# Shaping a nanobody against a fungal TUDOR domain

An arginine projects from a strand of the target, offering both a positively charged tip and a long, partly nonpolar stem. Near it lie a loop rich in glycine and serine and a strand bearing hydrophobic side chains. The target is the hypervirulence associated protein TUDOR domain-containing protein from Pleosporaceae, and the binder is a nanobody.

Target sequence: MARPKTPVNAKAQSKYAKGDRVWVFYDVEWELGTVNGPGGSSESSGRYEVARDADKPNPLVFDTSNIRKK

Starting nanobody: EVQLQESGGGLVQAGGSLRLSCAASGRTSSIGYMGWFRQAPGKEREFVAEIDWSDGTTYYADSVKGRFTISRDNAKNTVYLQMNSLKPEDTAVYYCAALGNKPGSRLYWGQGTQVTVSS

Predicted starting complex, target first:
Amino acid sequence: MARPKTPVNAKAQSKYAKGDRVWVFYDVEWELGTVNGPGGSSESSGRYEVARDADKPNPLVFDTSNIRKK
Amino acid sequence: EVQLQESGGGLVQAGGSLRLSCAASGRTSSIGYMGWFRQAPGKEREFVAEIDWSDGTTYYADSVKGRFTISRDNAKNTVYLQMNSLKPEDTAVYYCAALGNKPGSRLYWGQGTQVTVSS
Repeated sequence: MARPKTPVNAKAQSKYAKGDRVWVFYDVEWELGTVNGPGGSSESSGRYEVARDADKPNPLVFDTSNIRKK
Repeated sequence: EVQLQESGGGLVQAGGSLRLSCAASGRTSSIGYMGWFRQAPGKEREFVAEIDWSDGTTYYADSVKGRFTISRDNAKNTVYLQMNSLKPEDTAVYYCAALGNKPGSRLYWGQGTQVTVSS
């Protein structure tokens, strides 16, 4: 079954920069957060470390299929 | 949970080589990827290279392809970064990083080792 629809005006991107405000798909929903920097190679599906607003001290790594630009 | 210790940084002339090492300890069975990032003064940290711990597949940033080689020694839980044909723009603090083997995992970081390439 497909995940919940992305938030309004959220855009898929292949690259992100530190400070970008993004939505990340975590568990069952899209959550707001801020990109801290890269989490791996862009050729390995692009991964970024994101500090979610709900849990800022514990940033996690997401691939670009799970990230949308706010 | 996972601790990372880098070594091998230093000062080298352009065109030279260095080999960085990073030993992992702690809960190493949860590692999915290990690799290297770097950060130059006044710049954002950037990806350099990584190795998929499950199958040994390697990935490189475009800026280092053909010059840097990542490899591993599974018995020692250690990754290496062989850096050849070094350029002044490679000057940075190099950080070892490990990523867990599950989606939404955290990154573990070493303390960094300085690499300085003089012209």

All structures and outcomes here are computed, with no affinity measurements behind them. Residues are numbered sequentially along each chain, not by an antibody scheme. Edits always refer to the binder, and each candidate is compared with the parent sequence, the best design so far.

In the starting model, the binder's Tyr33, Glu50 and Leu99 surround the target's Arg47. Its framework residues Phe37 and Phe47 cover the target's stretch from Pro38 to Ser41, while CDR3 runs alongside the target's Val61.

## S105V

Following S105V, predicted binding to the target is reduced. Ser105 in CDR3 makes a backbone-to-backbone hydrogen bond with the target's Val61, but the valine candidate cannot be placed reliably on the target. That bond needs no serine hydroxyl, so the cause may be indirect: valine branches close to the main chain and could crowd or reshape the loop. The edit is dropped.

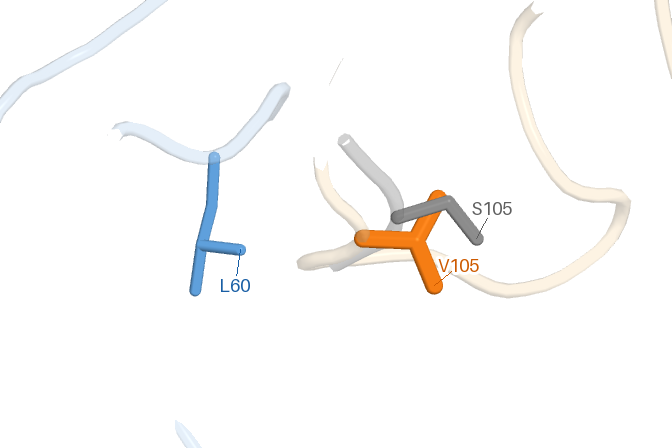
S105V near the target's Leu60, with the old side chain in gray, the new one in orange and target residues in blue. Here and below, any dashes link polar atoms that lie close in one sampled model; only those that persist from model to model count as bonds in the text.

## S29F + G32Y + L107M

According to the prediction, S29F + G32Y + L107M makes the binder worse at holding the target. Ser29 and Gly32 in CDR1 have no consistent target contact, whereas Leu107 in CDR3 rests against the target's Val61. With two new aromatic rings and a more flexible side chain at 107, the binding geometry becomes uncertain. No single edit can be blamed, and the parent sequence stands.

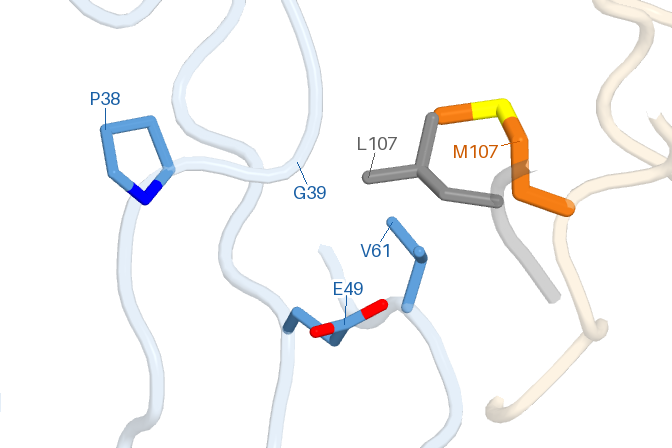
L107M beside the target's Pro38, Gly39, Glu49 and Val61.

## E50L

Against the parent sequence, E50L is computed to bind less well. Glu50 in CDR2 forms a salt bridge with the target's Arg47, lies against its Gly40, and hydrogen-bonds to its Ser44 and the backbone of its Ser41. Leucine has similar bulk but can make none of these polar interactions, which probably explains why no dependable complex emerges. Glutamate stays.

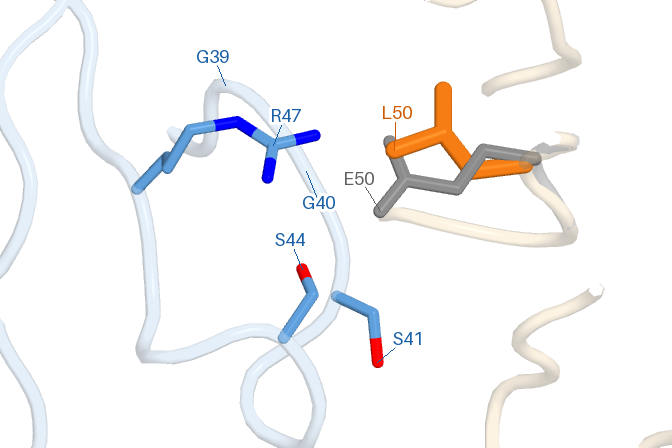
E50L overlaid on the parent's pose, near the target's Gly40, Ser41, Ser44 and Arg47.

## G104S

If we introduce G104S, we see tighter predicted binding. Gly104 in CDR3 only grazes the target's Leu60 and Val61, while serine settles against the target's Tyr26 and Phe62. A small side chain appears to fill space beside these rings that glycine leaves empty, and it may also make the loop less floppy. This candidate becomes the parent sequence.

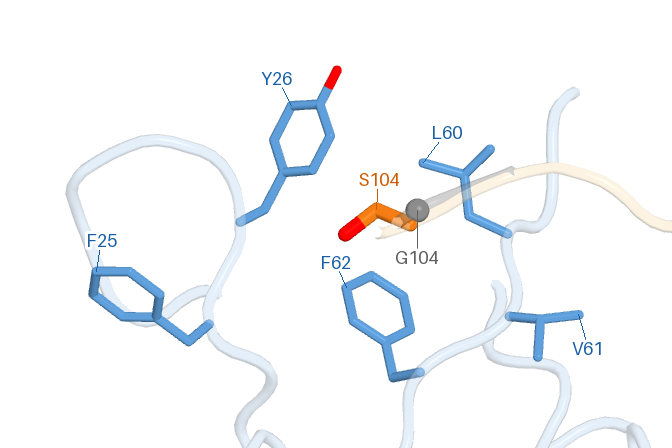
G104S among the target's Tyr26, Leu60, Val61 and Phe62.

## L99T + L107F

For this binder, L99T + L107F greatly hinders predicted binding. Both CDR3 leucines touch the target's Val61, and Leu99 also leans on its Arg47. Threonine is shorter and more polar, phenylalanine is larger and more rigid, and together they leave the binder without a well-defined position. Either could spoil the fit around the valine, and neither is kept.

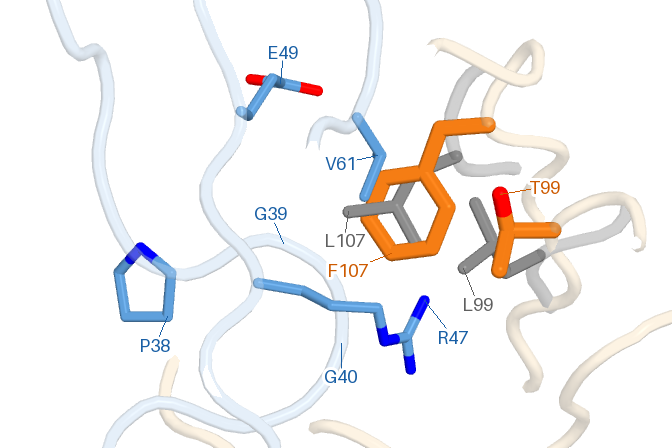
L99T + L107F with the target's Gly39, Arg47, Glu49 and Val61.

## L99K

Following L99K, modelled binding is sharply reduced. Leu99 spans the target's Arg47 and Val61, and with lysine no trustworthy arrangement is found. The likely reasons are that lysine brings a positive charge close to the arginine and gives up leucine's compact hydrophobic end. The parent sequence is unchanged.

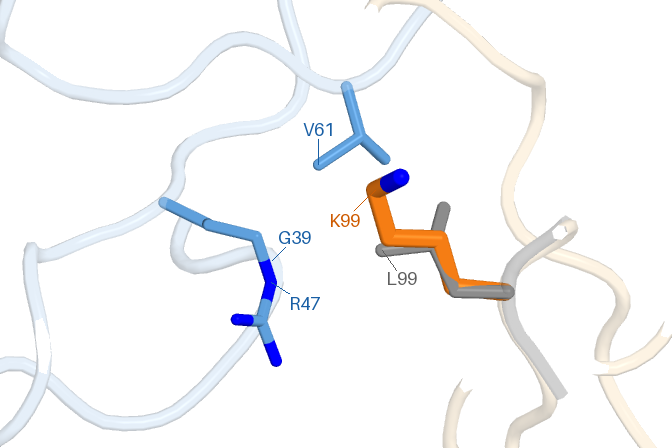
L99K near the target's Gly39, Arg47 and Val61.

## Y33F + G100P + S104P

The prediction is that Y33F + G100P + S104P makes the binder better at holding the target. In CDR1, Phe33 lies against the target's Arg47 as tyrosine does, so this contact survives without the hydroxyl. Position 100 in CDR3 has no lasting target contact as either glycine or proline. Pro104 keeps the contacts with the target's Tyr26 and Phe62 and adds its Leu60.

Proline restricts the backbone, and its ring sits well against aromatic side chains, so the edits may both stiffen CDR3 and improve its fit. Their separate contributions are unknown, and all three enter the parent sequence.

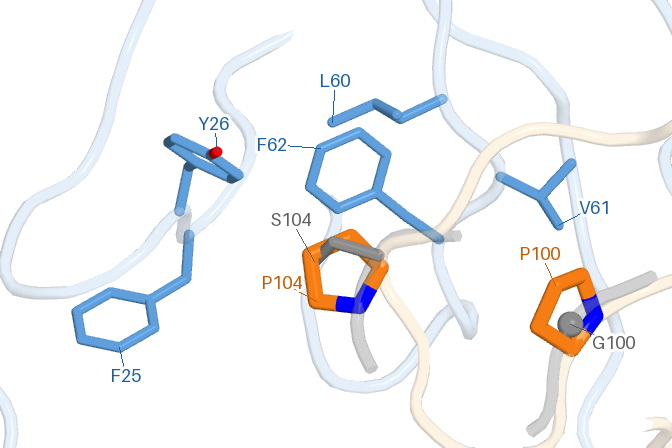
G100P + S104P with the target's Tyr26, Leu60, Val61 and Phe62.

## E50T + L99V

Relative to the new parent sequence, E50T + L99V is predicted to bind far more weakly. Both edits shorten side chains that meet the target's Arg47. Threonine cannot replace the salt bridge of Glu50, and valine has less reach than Leu99 toward the target's Arg47 and Val61. The complex is too uncertain to show which loss matters more, and the pair is discarded.

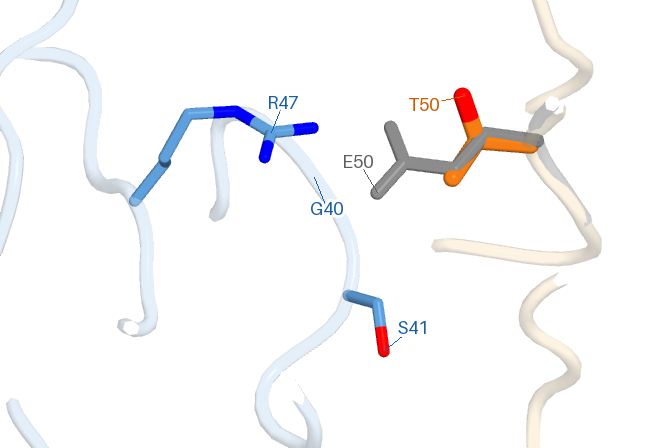
E50T overlaid on the parent's pose, beside the target's Gly40, Ser41 and Arg47.

## F33L

If we introduce F33L, we can expect much looser binding. Phe33 rests on the target's Arg47, but leucine hardly reaches it. The binder's Leu99 also loses contact with that arginine, and its Glu50 with the target's Gly40. A new hydrogen bond from the binder's Arg45 to the backbone of the target's Pro38 does not compensate. A flat aromatic face seems to support the arginine in a way leucine cannot, so Phe33 remains.

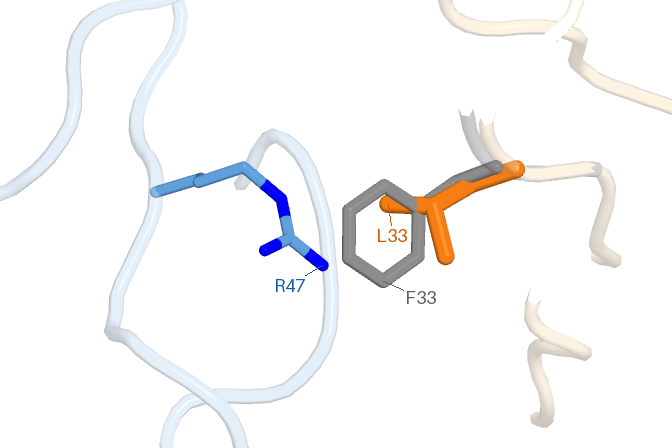
F33L next to the target's Arg47.

## F33I

For this binder, F33I hinders binding in the model, though less severely than F33L. Isoleucine likewise makes only glancing contact with the target's Arg47, and the binder's Glu50 again parts from the target's Gly40. Two aliphatic replacements now suggest that hydrophobicity alone is insufficient here, since aromatic rings offer arginine both a broad surface and a cation–π attraction. The edit is not retained.

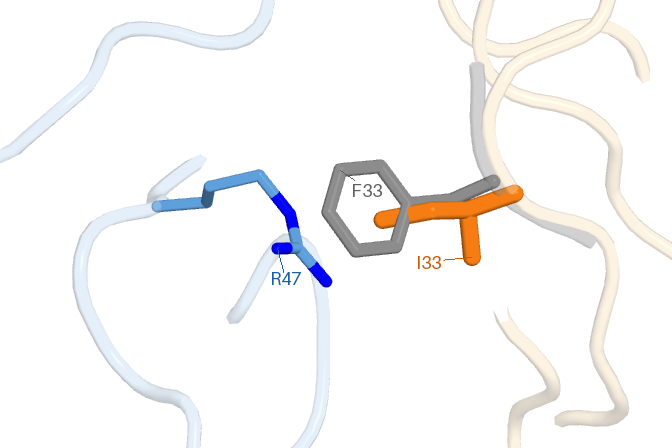
F33I next to the target's Arg47.

## L107V

Following L107V, predicted binding falls steeply. Leu107 reaches the target's Val61, whereas the valine candidate has no reliable bound position. Valine is still hydrophobic but is one carbon shorter and branches nearer the backbone, which suggests that this position needs reach. The parent sequence keeps its leucine.

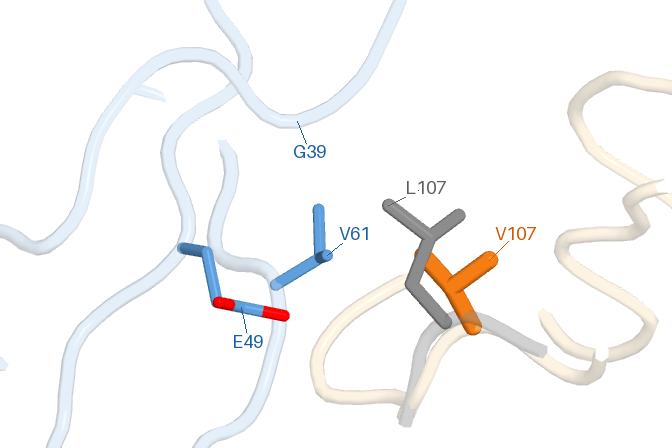
L107V near the target's Gly39, Glu49 and Val61.

## G32Y + L107M

According to the prediction, G32Y + L107M improves the binder's hold on the target. Tyr32, like glycine, makes no persistent target contact. Met107 keeps the contact with the target's Val61 and extends to its Gly39, plausibly because a long, unbranched chain can follow the surface. The binder's Pro103 gains the target's Val61 and Phe62, and its Trp109 hydrogen-bonds to the target's Glu49, although Pro104 loses the target's Leu60.

Both edits are carried forward, with the credit shared. They also appear in the earlier, weaker candidate containing S29F, but the parent sequence has changed since then, so S29F is not necessarily the cause of the difference.

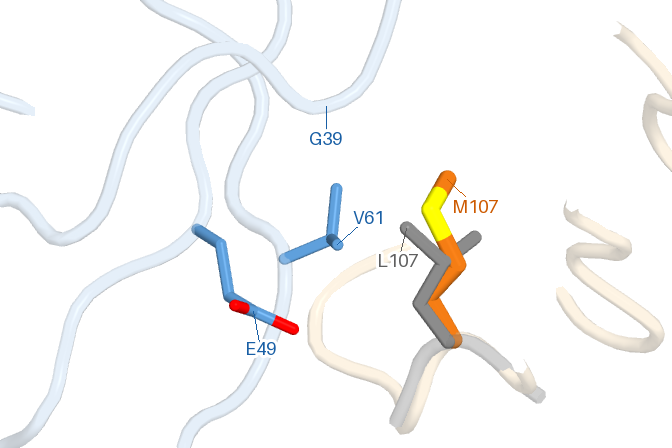
L107M with the target's Gly39, Glu49 and Val61.

## L99Y + R106I + M107F

Compared with the parent sequence, L99Y + R106I + M107F gives far weaker computed binding. Tyr99 retains the contacts with the target's Arg47 and Val61 and adds a hydrogen bond to the arginine. In CDR3, Ile106 sits against the target's Leu60, which Arg106 only brushes. Phe107 keeps the target's Gly39 but exchanges its Val61 for its Glu49. The target's Gly40 now touches the binder's Phe33 instead of Glu50.

These contacts do not readily explain so large a decline, though two bulky rings may strain the fit. The edits are set aside.

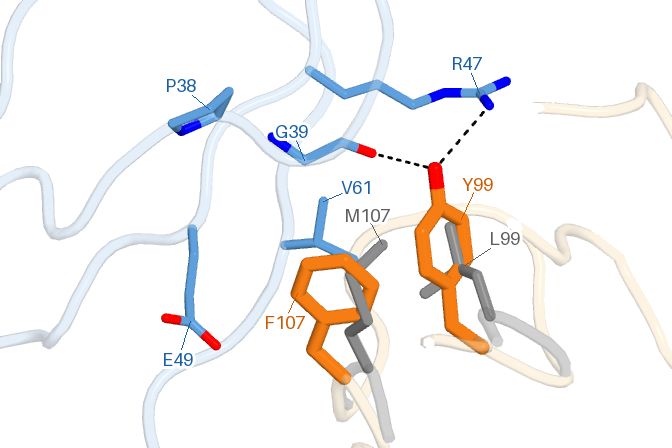
L99Y + M107F among the target's Gly39, Arg47, Glu49 and Val61.

## Y59N + L99E + P104E

If we introduce Y59N + L99E + P104E, the model gives much looser binding. Tyr59 in CDR2 covers the target's Ser41 and Ser44, and asparagine offers less surface. The glutamates place charges where Leu99 meets the target's Arg47 and Val61 and where Pro104 meets its Tyr26 and Phe62. Glu99 might in principle pair with the arginine, but no credible complex results. Lost nonpolar contact is a plausible shared cause, and the parent sequence stands.

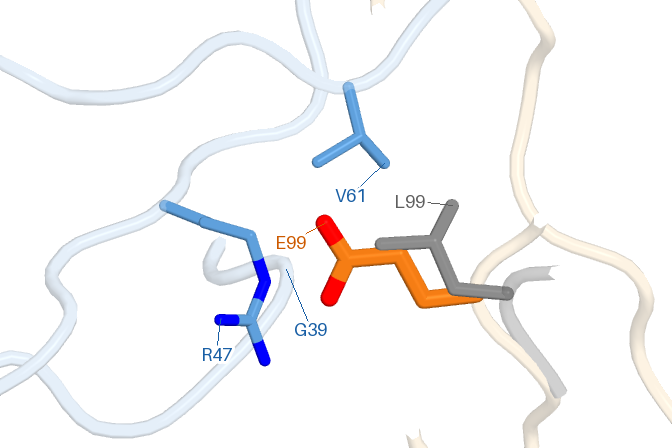
L99E overlaid on the parent's pose, near the target's Gly39, Arg47 and Val61.

## P104M

For this binder, P104M is predicted to hinder binding strongly. Methionine still touches the target's Tyr26 and Phe62, but the binder's neighboring Pro103 loses the target's Val61, Phe62 and Asp63. Since serine also serves at 104, compactness may matter more than hydrophobicity: a long side chain could hold the loop away from the surface. Pro104 is retained.

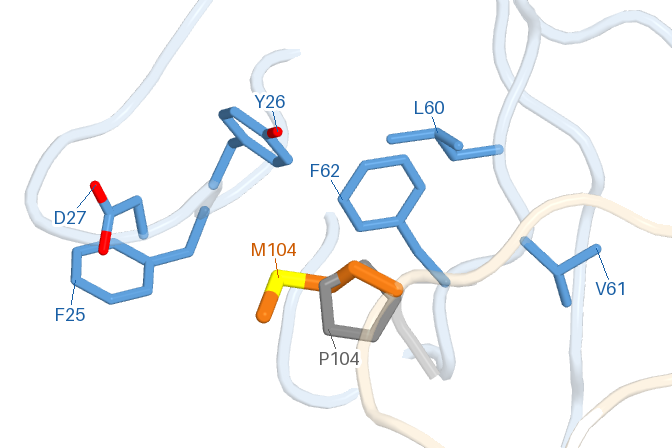
P104M among the target's Tyr26, Leu60, Val61 and Phe62.

## E50S + R106I + M107Q

Following E50S + R106I + M107Q, expected binding is greatly reduced. Serine lacks the charge and length with which Glu50 engages the target's Arg47 and Ser41. Isoleucine replaces an arginine that scarcely meets the target's Leu60, and glutamine puts a polar amide where Met107 touches the target's Gly39 and Val61. The binder's placement becomes uncertain. This agrees with the other replacements of Glu50 without isolating its role, and none of the edits is adopted.

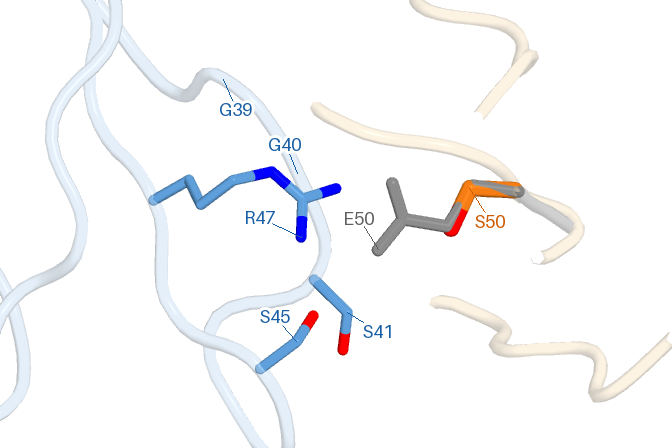
E50S overlaid on the parent's pose, with the target's Gly40, Ser41 and Arg47.

## F33L + P103N + S105P

According to the prediction, F33L + P103N + S105P makes the binder much worse at holding the target. Leu33 again only skims the target's Arg47, and the binder's Glu50 loses the target's Gly40. Pro103 in CDR3 touches the target's Arg47, Val61, Phe62 and Asp63, but asparagine holds none of them. Pro105 preserves the backbone hydrogen bond to the target's Val61 and also nestles against it, while Pro104 regains the target's Leu60.

Because F33L alone causes a large predicted loss, the cost of the other edits cannot be judged. The parent sequence is kept.

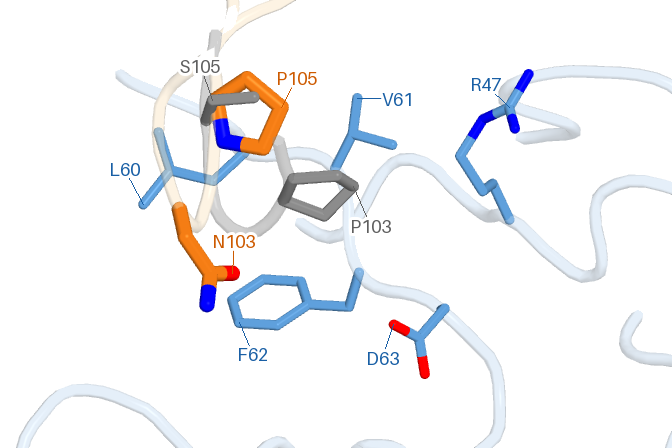
P103N + S105P with the target's Arg47, Leu60, Val61, Phe62 and Asp63.

## The resulting design

The best design differs from the start by G32Y + Y33F + G100P + G104P + L107M. It is predicted to bind far better than the starting nanobody, and its interface is modelled with confidence.

Final nanobody: EVQLQESGGGLVQAGGSLRLSCAASGRTSSIYFMGWFRQAPGKEREFVAEIDWSDGTTYYADSVKGRFTISRDNAKNTVYLQMNSLKPEDTAVYYCAALPNKPPSRMYWGQGTQVTVSS

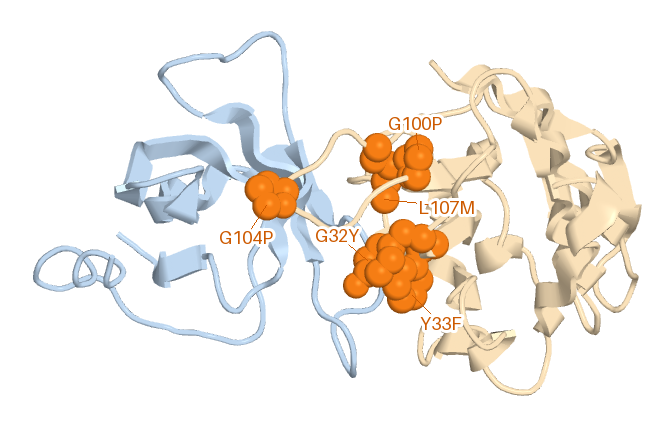
The whole final complex, with the target in pale blue, the binder in pale orange and side chains that differ from the start as orange spheres.

## What this target wants from a binder

The predictions favor surrounding the target's Arg47 with an aromatic ring at binder position 33, glutamate at 50 and leucine at 99. Along the target's Val61, they favor a long, flexible hydrophobic residue at 107, with serine at 105 supplying a backbone hydrogen bond. A compact residue at 104 suits the target's Tyr26 and Phe62 and lets the binder's Pro103 lie close to the surface.

The binder's Phe37, Phe47 and Tyr59 cover the target's Pro38 and the following loop, while its Arg45 and Trp109 engage the target's Glu49, though none of these is tested alone.

The predictions argue against aliphatic replacements at 33, removing the acid at 50, charge at 99, a long side chain at 104, and valine at 105 or 107. They also caution against counting on new contacts, since a candidate can gain them and still fit the target less well overall.